# A three-helix minibinder against a Sporomusa DUF6385 domain

The target was a DUF6385 domain-containing protein from Sporomusa, and the sequence below may be only one domain of it. The site poses a mixed chemical problem. Pro68, Leu70, Ile73 and Phe80 offer greasy surface. Glu81, Arg82, Lys141 and Arg144 bring charge of both signs, and Tyr142 and Tyr147 offer aromatic rings that can also hydrogen-bond. Between them lies a turn, Thr74 to Gly76, with exposed backbone. A binder has to cover the greasy parts without leaving the polar ones unsatisfied.

Target sequence: ADTALPISAATITPISASTALPISASAALPISATTITPISADTALPITTNGELLPVSVSLATTDVVFPSLTGITNGGPGFERQVLGLGQWTYGVVNASPSPNNAITYLQISPDGNNWIKDGATYTIAYNGTAALVAGVFLKYARVYYYAQDATNSAVTLNVFFQGNTVG

The starting design was an 84-residue minibinder that used its second and third helices. Helix 2 set Ala39, Tyr40 and Glu43 near the target's Pro68 and Phe80. Helix 3 ran past Glu81, Phe80 and the turn, and ended near Asn154.

Starting binder sequence: SSESELRERMMREALEEFLRFVEKNQPGFDAADRRLMEAYREELVKQIEEDPPERAKRAFLRQVKNQVANILKAKRIAEAKARQ

Predicted starting complex, target first:
């Protein structure tokens, strides 16, 4: 029966030979190599200390939010806020899902502190059954959509609002 | 932790204030409005988790109050049109 040969690193007498030291075992030798733990993907990620750049891949964190439907819009107001500071790119999608013909007027607002808001970008007239995408031209901490009905007198608008983004700009 | 305890307390206070507000306005709501208020409640919970909790509570409740006012005004408009 073969037994594993214990090799102690506390012994400082080196084993030196001009040829490979023969090792024999009847079972697989346990070899621990945390340095050969596979790095995911078919392309290896070599790590070196000789000045070469380390190739890395960027993992996207994404966000996909569906807000509660905004019904009954006539005079409207500001929508639900999002903190966008940790996102590299993001977009509000706004769908005019009104039960009868009426357009929605919308625009993006952004804020550095959640209290002081400015309009950023174009004002959109979203046709009945239409959709618009709203993006910021300036990077600030908070974002929201401001909205109201084009005809606030005779019918109300329903908006379905989506927010989508990721951490890479 | 004390931050976790603050966030839980703010959550309870926000939900209580939300429920009182919905109850106060419930006579004007139909079944669809009540389902929508439940969706708003779920969004409140998410907002408090993402921001400093006092700010998140204040901003969300202001938005919900504005939206309820919109809904009630739209119902008055629809009722007035039906009588024409």
């Amino acid at each position: 029966a073969d037994t594993a040969l214990p090799i102690s690193a506390a012994t400082i007498t080196p084993i030196s030979a001009s040829t490979a030291l023969p090792i024999s075992a009847s079972a697989a030798l346990p070899i621990s190599a945390t340095t050969i733990t596979p790095i995911s993907a078919d392309t290896a990620l070599p790590i070196t200390t000789n000045g070469e750049l380390l190739p890395v891949s960027v993992s996207l964190a994404t966000t996909d939010v569906v807000f509660p439907s905004l019904t009954g819009i006539t005079n409207g107001g500001p929508g639900f806020e999002r903190q966008v500071l940790g996102l590299g790119q993001w977009t509000y999608g706004v769908v005019n899902a009104s039960p009868s013909p009426n357009n929605a007027i919308t625009y993006l607002q952004i804020s550095p502190d959640g209290n002081n808001w400015i309009k950023d970008g174009a004002t959109y007239t979203i046709a009945y059954n239409g959709t618009a995408a709203l993006v910021a031209g300036v990077f600030l901490k908070y974002a929201r959509v401001y909205y109201y009905a084009q005809d606030a007198t005779n019918s109300a608008v329903t908006l379905n609002v989506f927010f989508q983004g990721n951490t890479v700009g | 932790s004390s931050e976790s305890e603050l966030r839980e307390r703010m959550m309870r206070e926000a939900l209580e204030e939300f429920l009182r507000f919905v109850e106060k306005n419930q006579p004007g709501f139909d079944a669809a409005d009540r389902r929508l208020m439940e969706a708003y409640r779920e969004e409140l919970v998410k907002q408090i988790e993402e921001d400093p909790p006092e700010r998140a509570k204040r901003a969300f409740l202001r938005q919900v109050k504005n939206q309820v006012a919109n809904i009630l005004k739209a119902k008055r408009i629809a009722e007035a049109k039906a009588r024409q």

Structures and outcomes here are all computed; they are plausible model predictions that no experiment has checked. Each step was applied to the working design, meaning the best one so far.

## The helix 2–3 loop and the Leu70–Gly72 strand

The first step made two swaps in the binder, Asp51→Glu in the loop between helices 2 and 3 and Ile71→Tyr in helix 3. Together they were predicted to be strongly deleterious, and the starting design stayed in place. Asp51 had touched the target's Gln83 and Tyr142 only lightly, and Ile71 had made equally slight contact with Thr71 and Gly72. The model gave no dependable placement for either new side chain. Glutamate keeps aspartate's charge and tyrosine is much larger than isoleucine, but such slight contacts do not explain so large a drop, and the pair cannot be separated.

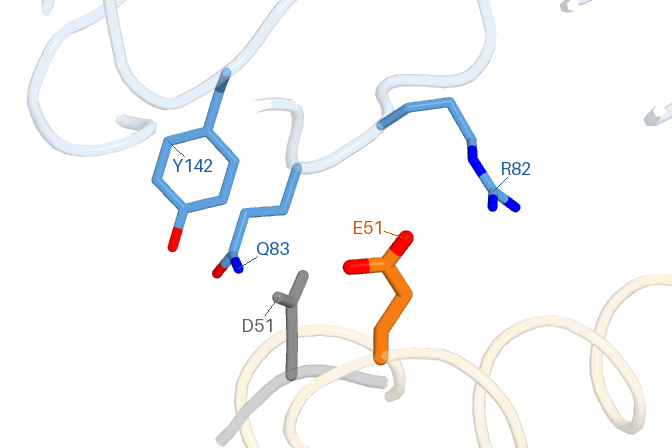
Asp51→Glu in the binder, with the old side chain gray, the new one orange, and the target's Arg82, Gln83 and Tyr142 blue. The close-ups each come from a single predicted structure, whose polar contacts are dashed; the text goes by what most predictions agree on, which may be fewer bonds.

The next step combined Tyr40→Leu in helix 2 with Ala74→Leu in helix 3. Predicted affinity fell sharply, so neither swap was kept. Tyr40 had rested against the target's Pro68 and Phe80, while the small Ala74 sat against Gly72. The new contacts could not be read with confidence. Leucine is bulkier than alanine, so crowding at Gly72 is one possible reason, but this step alone could not say which swap did the damage.

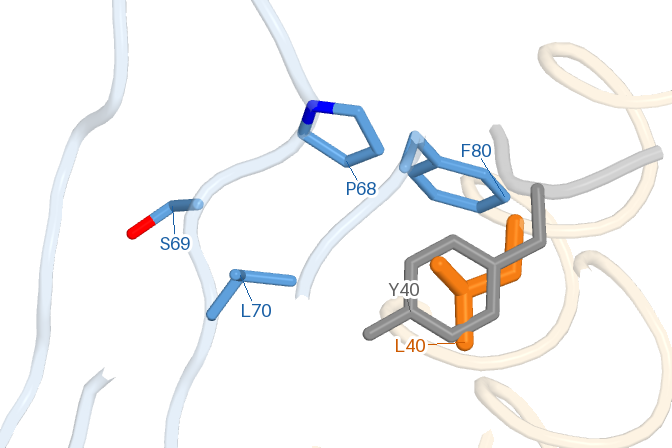
Tyr40→Leu in the binder, near the target's Pro68, Ser69, Leu70 and Phe80.

A single swap followed in helix 2, Leu36→Val. It outperformed the working design in silico and became the new one. Leu36 had only grazed the target's Pro68, Ser69 and Thr71, and Val36 still brushed Ser69 and Thr71. Elsewhere, the binder's Arg62 formed a salt bridge with the target's Glu81, and Ile77 settled against Ser155. Those gains may have helped, though the contacts at position 36 itself do not account for the improvement.

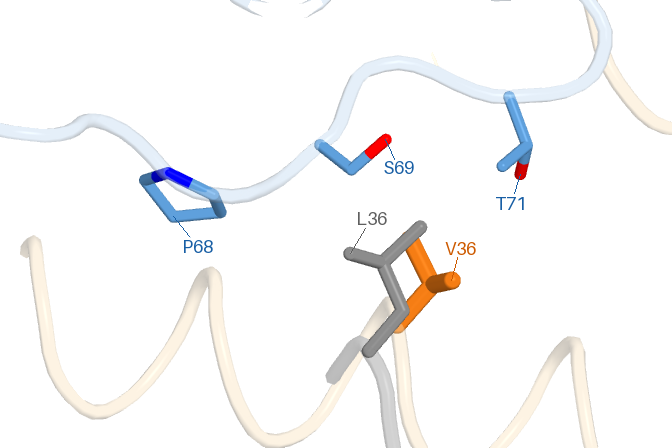
Leu36→Val in the binder, beside the target's Pro68, Ser69 and Thr71.

## The Thr74–Gly76 turn and the Ala152–Ser155 loop

Two charges were reversed in the following step, Glu43→Lys in helix 2 and Lys73→Glu in helix 3. The pair was predicted to be very harmful and was dropped. Glu43 had lain against the target's Phe80. Lys73 had done more: it sat against Thr74 and hydrogen-bonded to Asn75 and to the backbone of Ala152. Neither replacement had a trustworthy position in the model. Glutamate cannot be assumed to replace lysine's hydrogen bonds, which may have contributed, but the two reversals were not separated.

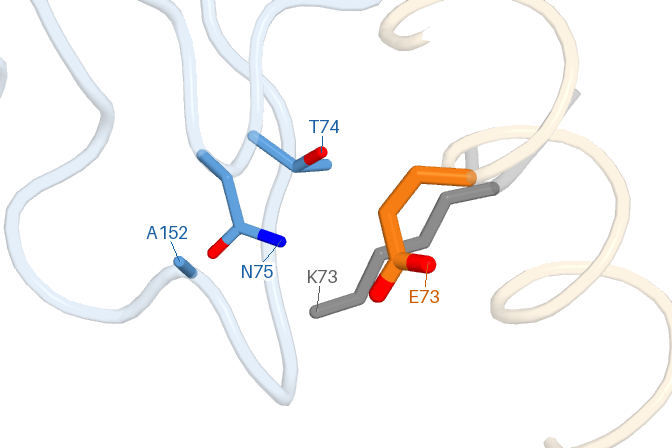
Lys73→Glu in the binder, near the target's Thr74, Asn75 and Ala152.

Next came Asn70→Thr, alone, in helix 3. The variant underperformed by a wide margin in silico, and asparagine remained. Asn70 was the binder's main hold on the turn. Its side chain hydrogen-bonded to the backbone of the target's Thr74, Asn75 and Gly76 and to Thr74 itself, and it packed against Ile73 and Gly76. The binder's own backbone at this position also hydrogen-bonded to Thr74. The model offered no reliable view of the threonine's contacts. Threonine is polar but shorter, so it probably could not reproduce asparagine's set of hydrogen bonds.

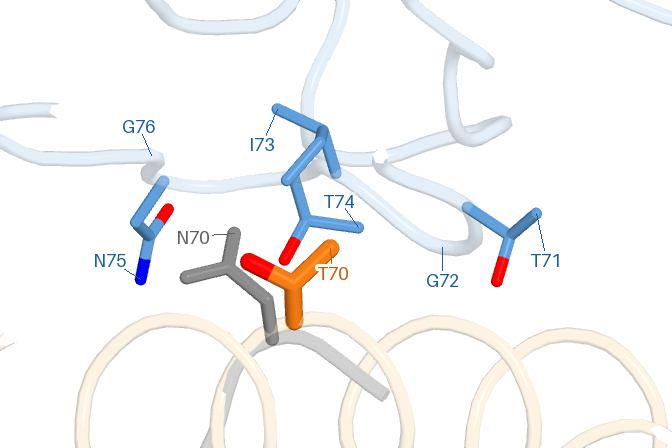
Asn70→Thr in the binder, laid onto the earlier design's pose, with the target's Thr71 to Gly76.

The same swap, Asn70→Thr, then appeared together with Ile77→Glu, also in helix 3. Predicted affinity dropped steeply again, and the working design did not change. Asn70 had the same contacts with the turn as before, and Ile77 had packed against the target's Thr153, Asn154 and Ser155. No contacts could be assigned to the new side chains. Since Asn70→Thr had already been very harmful by itself, this step cannot show what the charge at position 77 added.

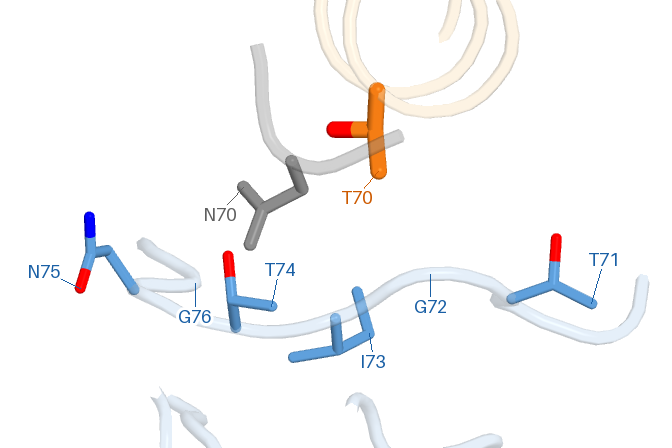
Asn70→Thr in the binder, here combined with Ile77→Glu, beside the target's Thr71 to Gly76.

## Arg82, the turn and Glu81

At the end of helix 2, one step swapped Glu50→Asn. It was predicted to be deleterious, plainly though not drastically, and glutamate was retained. Glu50 had made only light contact with the target's Arg82, and Asn50 held no lasting contact with the target at all. Asparagine has no charge, so the loss of a favorable attraction to the arginine is a reasonable inference.

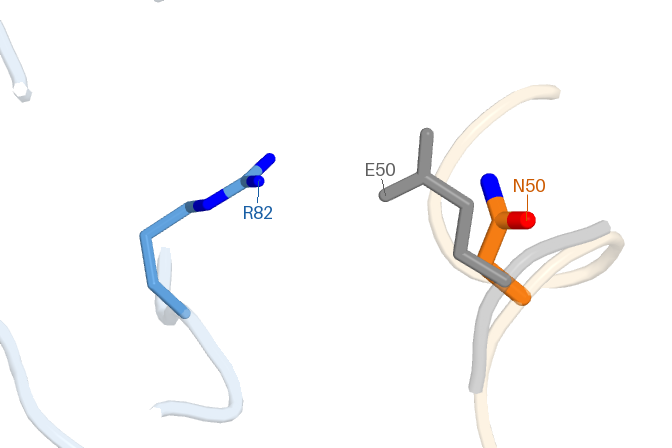
Glu50→Asn in the binder, near the target's Arg82.

The next step joined Asn66→Val and Asn70→Ala, both in helix 3. The combination was predicted to be severely harmful and was not adopted. Asn66 had skimmed the target's Gly76, Gly77 and Pro78, whereas Asn70 still carried its network of hydrogen bonds to the turn. Neither new residue was placed with any certainty. Alanine's side chain cannot hydrogen-bond, which would fit the result, but the share due to Asn66→Val is unknown.

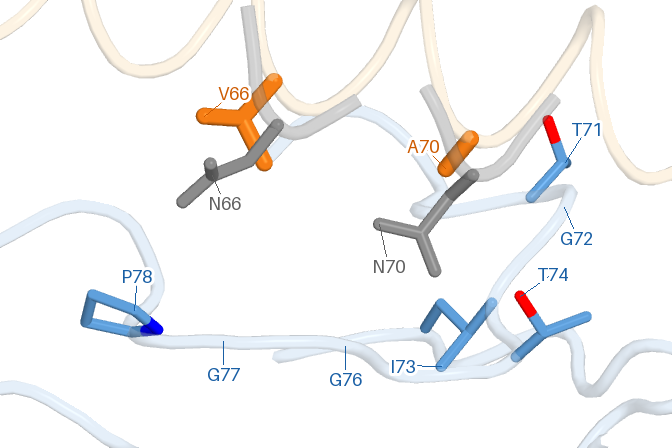
Asn70→Ala and Asn66→Val in the binder, with the target's Thr71 to Thr74 and Gly76 to Pro78.

Near the start of helix 3, Arg55→Glu was the only swap of the following step. Predicted affinity fell by a large amount, and the arginine stayed. Arg55 had formed a salt bridge with the target's Glu81 and had packed against Gly114 and Tyr142. Glu55 kept no steady contact. The binder's Ala39 also came away from Pro68 and its Arg58 lost a hydrogen bond to Asn115, while Tyr40 gained contact with Phe67. Putting a negative charge where a positive one had faced Glu81 probably produced repulsion.

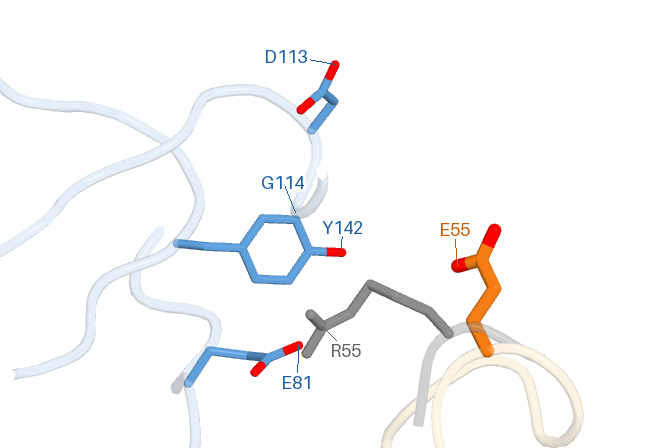
Arg55→Glu in the binder, near the target's Glu81, Asp113, Gly114 and Tyr142.

## Phe80, Tyr142 and the loop between the helices

Another pair changed Glu43→Leu in helix 2 and Ala74→Val in helix 3. It underperformed badly in silico, so both original residues were kept. Glu43 had been in contact with the target's Phe80, and Ala74 with Gly72. The predicted positions of the new side chains were too uncertain to interpret. Valine, like the leucine placed earlier at position 74, is larger than alanine, so crowding is again possible; in both cases, however, a second swap was present.

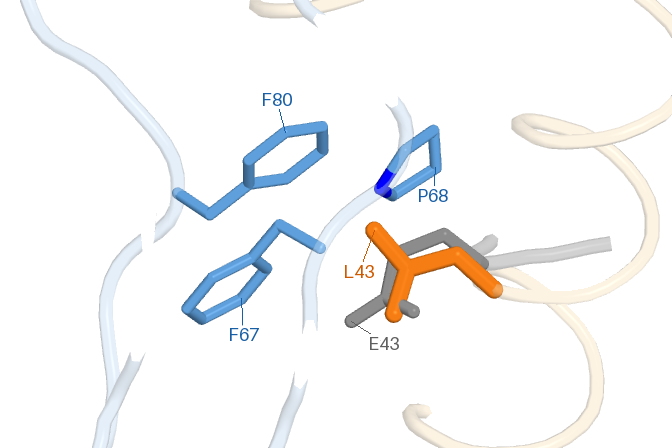
Glu43→Leu in the binder, near the target's Phe67, Pro68 and Phe80.

The loop then received one swap, Pro52→Trp. It was predicted to be markedly deleterious and was set aside. Pro52 had made only slight contact with the target's Tyr142, while Trp52 packed against both Glu81 and Tyr142. Other contacts appeared too: the binder's Arg55 hydrogen-bonded to Tyr142, Ala59 met Glu81, and Gln63 hydrogen-bonded to the backbone of Phe80. Glu43 lost Phe80, and Ile77 lost Ser155. On balance the contacts do not explain the poor result; extra contact at this spot was not enough.

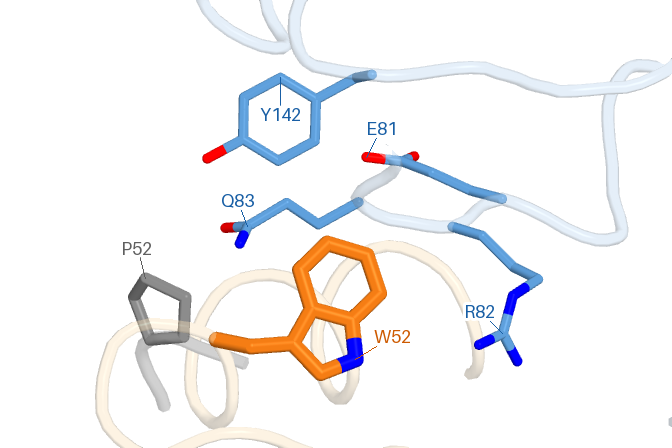
Pro52→Trp in the binder, near the target's Glu81, Arg82, Gln83 and Tyr142.

Position 55 changed again with Arg55→Ser. The prediction was strongly unfavorable, and the arginine was kept once more. It had still bridged to the target's Glu81 and packed against Gly114 and Tyr142. The serine's own contacts could not be modelled confidently. Serine is short and uncharged, so it most likely could not fill either role.

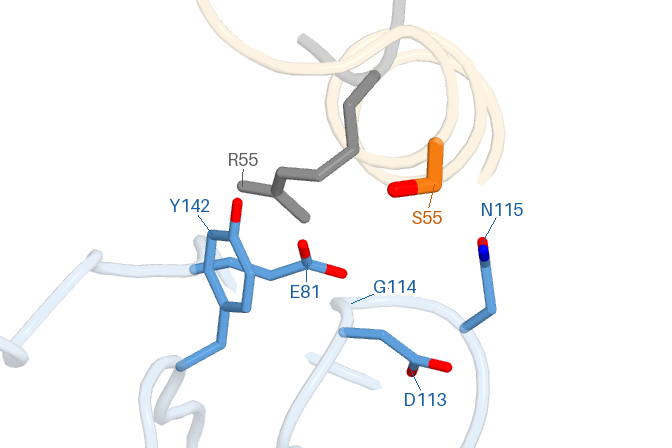
Arg55→Ser in the binder, laid onto the earlier design's pose, with the target's Glu81, Asp113, Gly114, Asn115 and Tyr142.

The next step paired Tyr40→Leu in helix 2 with Pro52→Glu in the loop. It outperformed the working design by a wide margin in silico, and both swaps were carried forward. Tyr40 had packed against the target's Phe80; Leu40 packed against Leu70 instead. Pro52 had offered little, but Glu52 formed a salt bridge with Lys141 and a hydrogen bond with Tyr142. The binder's Ala59 and Gln63 gained contacts with Glu81 and the Phe80 backbone, and Gln67 reached Leu70. Glu43 and Ile77 lost the same contacts as in the tryptophan variant. The new charge pairing with Lys141 is a likely contributor, but the step does not divide the gain between its two swaps.

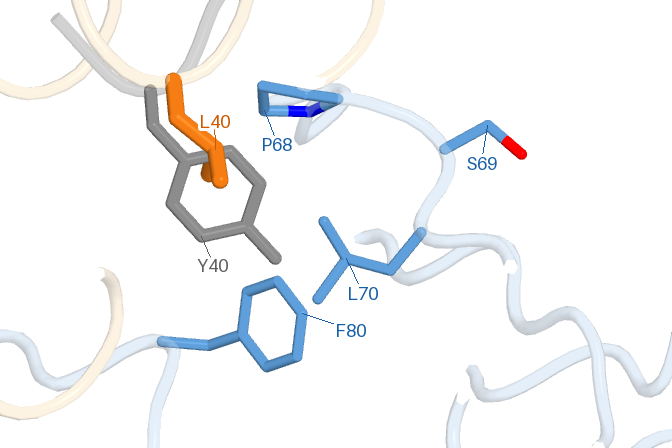
Tyr40→Leu in the binder, near the target's Pro68, Ser69, Leu70 and Phe80.

## The middle of helix 3 and the turn

Helix 3 was then altered by Gln63→Ala. Predicted affinity decreased sharply, and glutamine was retained. Gln63 had packed against the target's Gly79 and hydrogen-bonded to both the backbone of Phe80 and Tyr147. Ala63 was left with slight contact at Pro78. The binder's Leu40 and Phe60 moved into contact with Phe80, yet Gln67 lost Leu70. Alanine cannot make the side-chain hydrogen bonds, and their loss probably outweighed the added greasy contact.

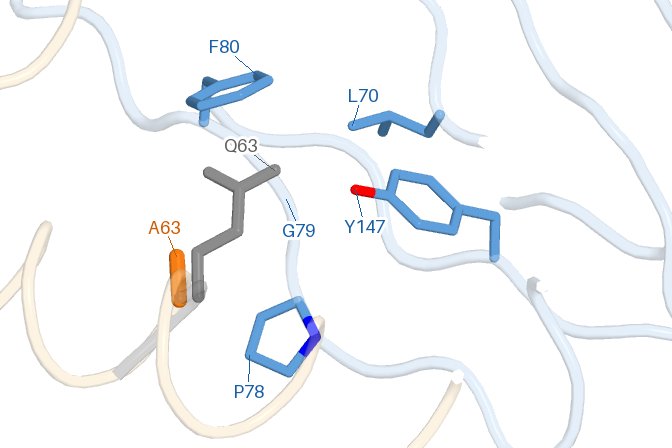
Gln63→Ala in the binder, near the target's Leu70, Pro78, Gly79, Phe80 and Tyr147.

Two swaps came next, Val36→Leu in helix 2, restoring the original residue, and Asn70→Asp in helix 3. The pair was predicted to be beneficial, a plain gain, and became the working design. Leu36 touched the target as lightly as Val36 had. Asp70 preserved the side-chain hydrogen bonds to the backbone of the target's Thr74, Asn75 and Gly76 and to Thr74 itself, and it packed against Ile73, Thr74 and Asn75. The hydrogen bond from the binder's own backbone to Thr74 was lost. Elsewhere, Glu52 packed against Tyr142 and Phe60 against Phe80. Aspartate is close to asparagine in size and still accepts hydrogen bonds, which may be why it was tolerated here. Which swap brought the gain is not known.

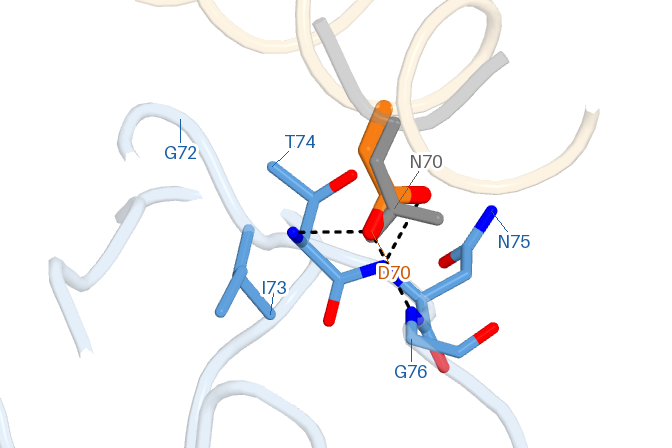
Asn70→Asp in the binder, near the target's Gly72, Ile73, Thr74, Asn75 and Gly76.

## Around Phe67, Pro68 and Phe80

Glu43→Gln, in helix 2, was a step of its own. It was predicted to be neutral, and the working design kept its glutamate. Both residues packed against the target's Phe67 and Pro68. With glutamine present, the binder's Gln47 gained a hydrogen bond to the backbone of Glu81, but Phe60 lost Phe80. The two side chains are nearly the same size, so the charge at position 43 appears to matter little.

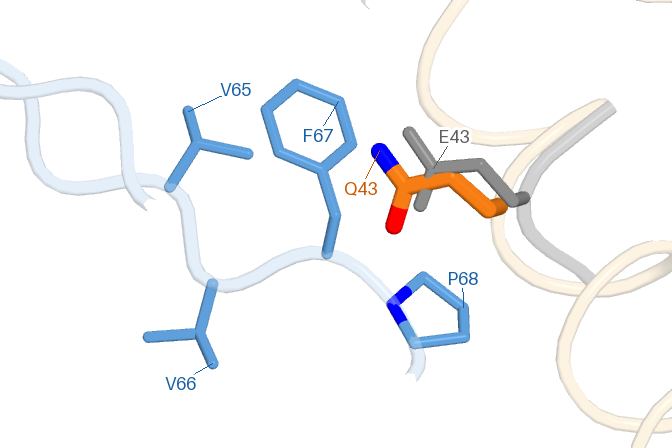
Glu43→Gln in the binder, near the target's Val65, Val66, Phe67 and Pro68.

Another step made two swaps in helix 3, Phe60→Leu and Gln63→Arg. Together they were predicted to be highly detrimental, and neither was accepted. Phe60 had packed against the target's Phe80, but Leu60 found no stable partner. Arg63 still lay against Gly79 and Phe80, without glutamine's hydrogen bonds to the Phe80 backbone and Tyr147. The binder's Leu40 also left Pro68, and Glu52 no longer packed against Tyr142. Losing an aromatic contact and two polar ones together plausibly explains the fall, though not the share of each.

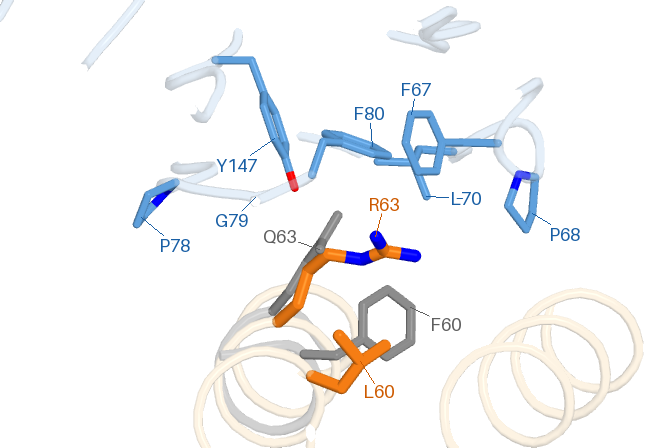
Gln63→Arg and Phe60→Leu in the binder, near the target's Phe67, Pro68, Leu70, Pro78, Gly79, Phe80 and Tyr147.

Arg55→Leu and Gln63→Asn, both in helix 3, made up the next step. The pair underperformed the working design in silico, by a clear but not extreme margin, and was left out. By this stage Arg55 only packed against the target's Tyr142, and Leu55 did the same. Asn63 kept the hydrogen bond to Tyr147 and made one to the backbone of Pro78, but gave up its packing on Gly79 and Phe80. The binder's Arg58 gained Asn115 and Arg62 gained Pro78. Asparagine is shorter than glutamine, which may account for the lost packing; the effect of Arg55→Leu remains unseparated.

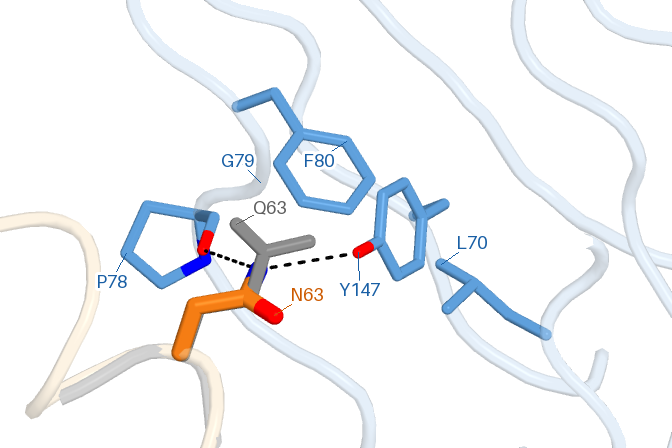
Gln63→Asn in the binder, near the target's Leu70, Pro78, Gly79, Phe80 and Tyr147.

## The resulting interface

The best design overall was the one that gained Asn70→Asp and returned to Leu36. It differed from the start by Tyr40→Leu, Pro52→Glu and Asn70→Asp, and was predicted to be far better than it.

Final binder sequence: SSESELRERMMREALEEFLRFVEKNQPGFDAADRRLMEALREELVKQIEEDEPERAKRAFLRQVKNQVADILKAKRIAEAKARQ

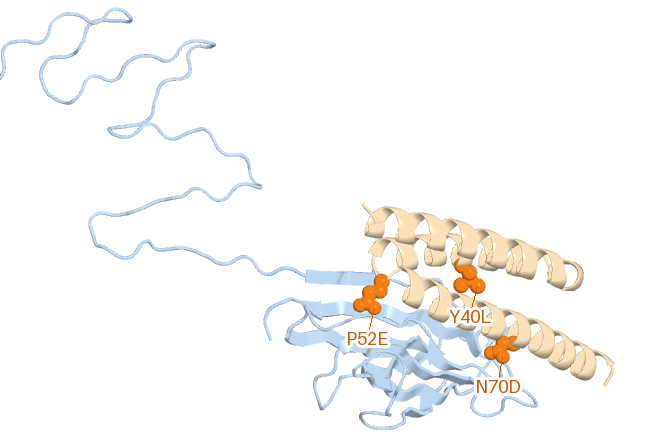
The whole final complex, with the target pale blue, the binder pale orange, and the side chains that differ from the start, at positions 40, 52 and 70, as orange spheres.

## What this target wants from a binder

The predictions favor a binder that meets the turn with a compact polar side chain. At position 70, asparagine and aspartate kept the hydrogen bonds to the target's Thr74, Asn75 and Gly76. Threonine was very harmful alone, and alanine failed in a pair. Position 63 favors glutamine, which both packs beside Phe80 and hydrogen-bonds to its backbone and to Tyr147. Alanine alone was very harmful, and arginine and asparagine each appeared in losing pairs.

Charge should match its surroundings. A glutamate at position 52 suits the target's Lys141 and Tyr142, although its benefit was seen only alongside Tyr40→Leu; a tryptophan there was unfavorable despite its contacts. Glu50 is worth keeping near Arg82. At position 55, arginine is the safest choice, since glutamate and serine were both strongly unfavorable and leucine was part of a losing pair.

Greasy contact belongs near the target's Pro68, Leu70 and Phe80, where Leu40 and Phe60 serve in the final design. Tyr40→Leu was in one losing pair and one winning pair, so its value depends on its company or is small. Position 43 accepts glutamate or glutamine equally well, while lysine and leucine were seen only in losing pairs. Position 36 seems permissive between leucine and valine.

Some cautions are weaker because the swaps came in pairs. Keeping alanine at position 74, against Gly72, is prudent, as both larger residues were in failed pairs. Lys73 and Ile77 also look worth preserving for their contacts with the turn and the Ala152–Ser155 loop, but neither was changed alone.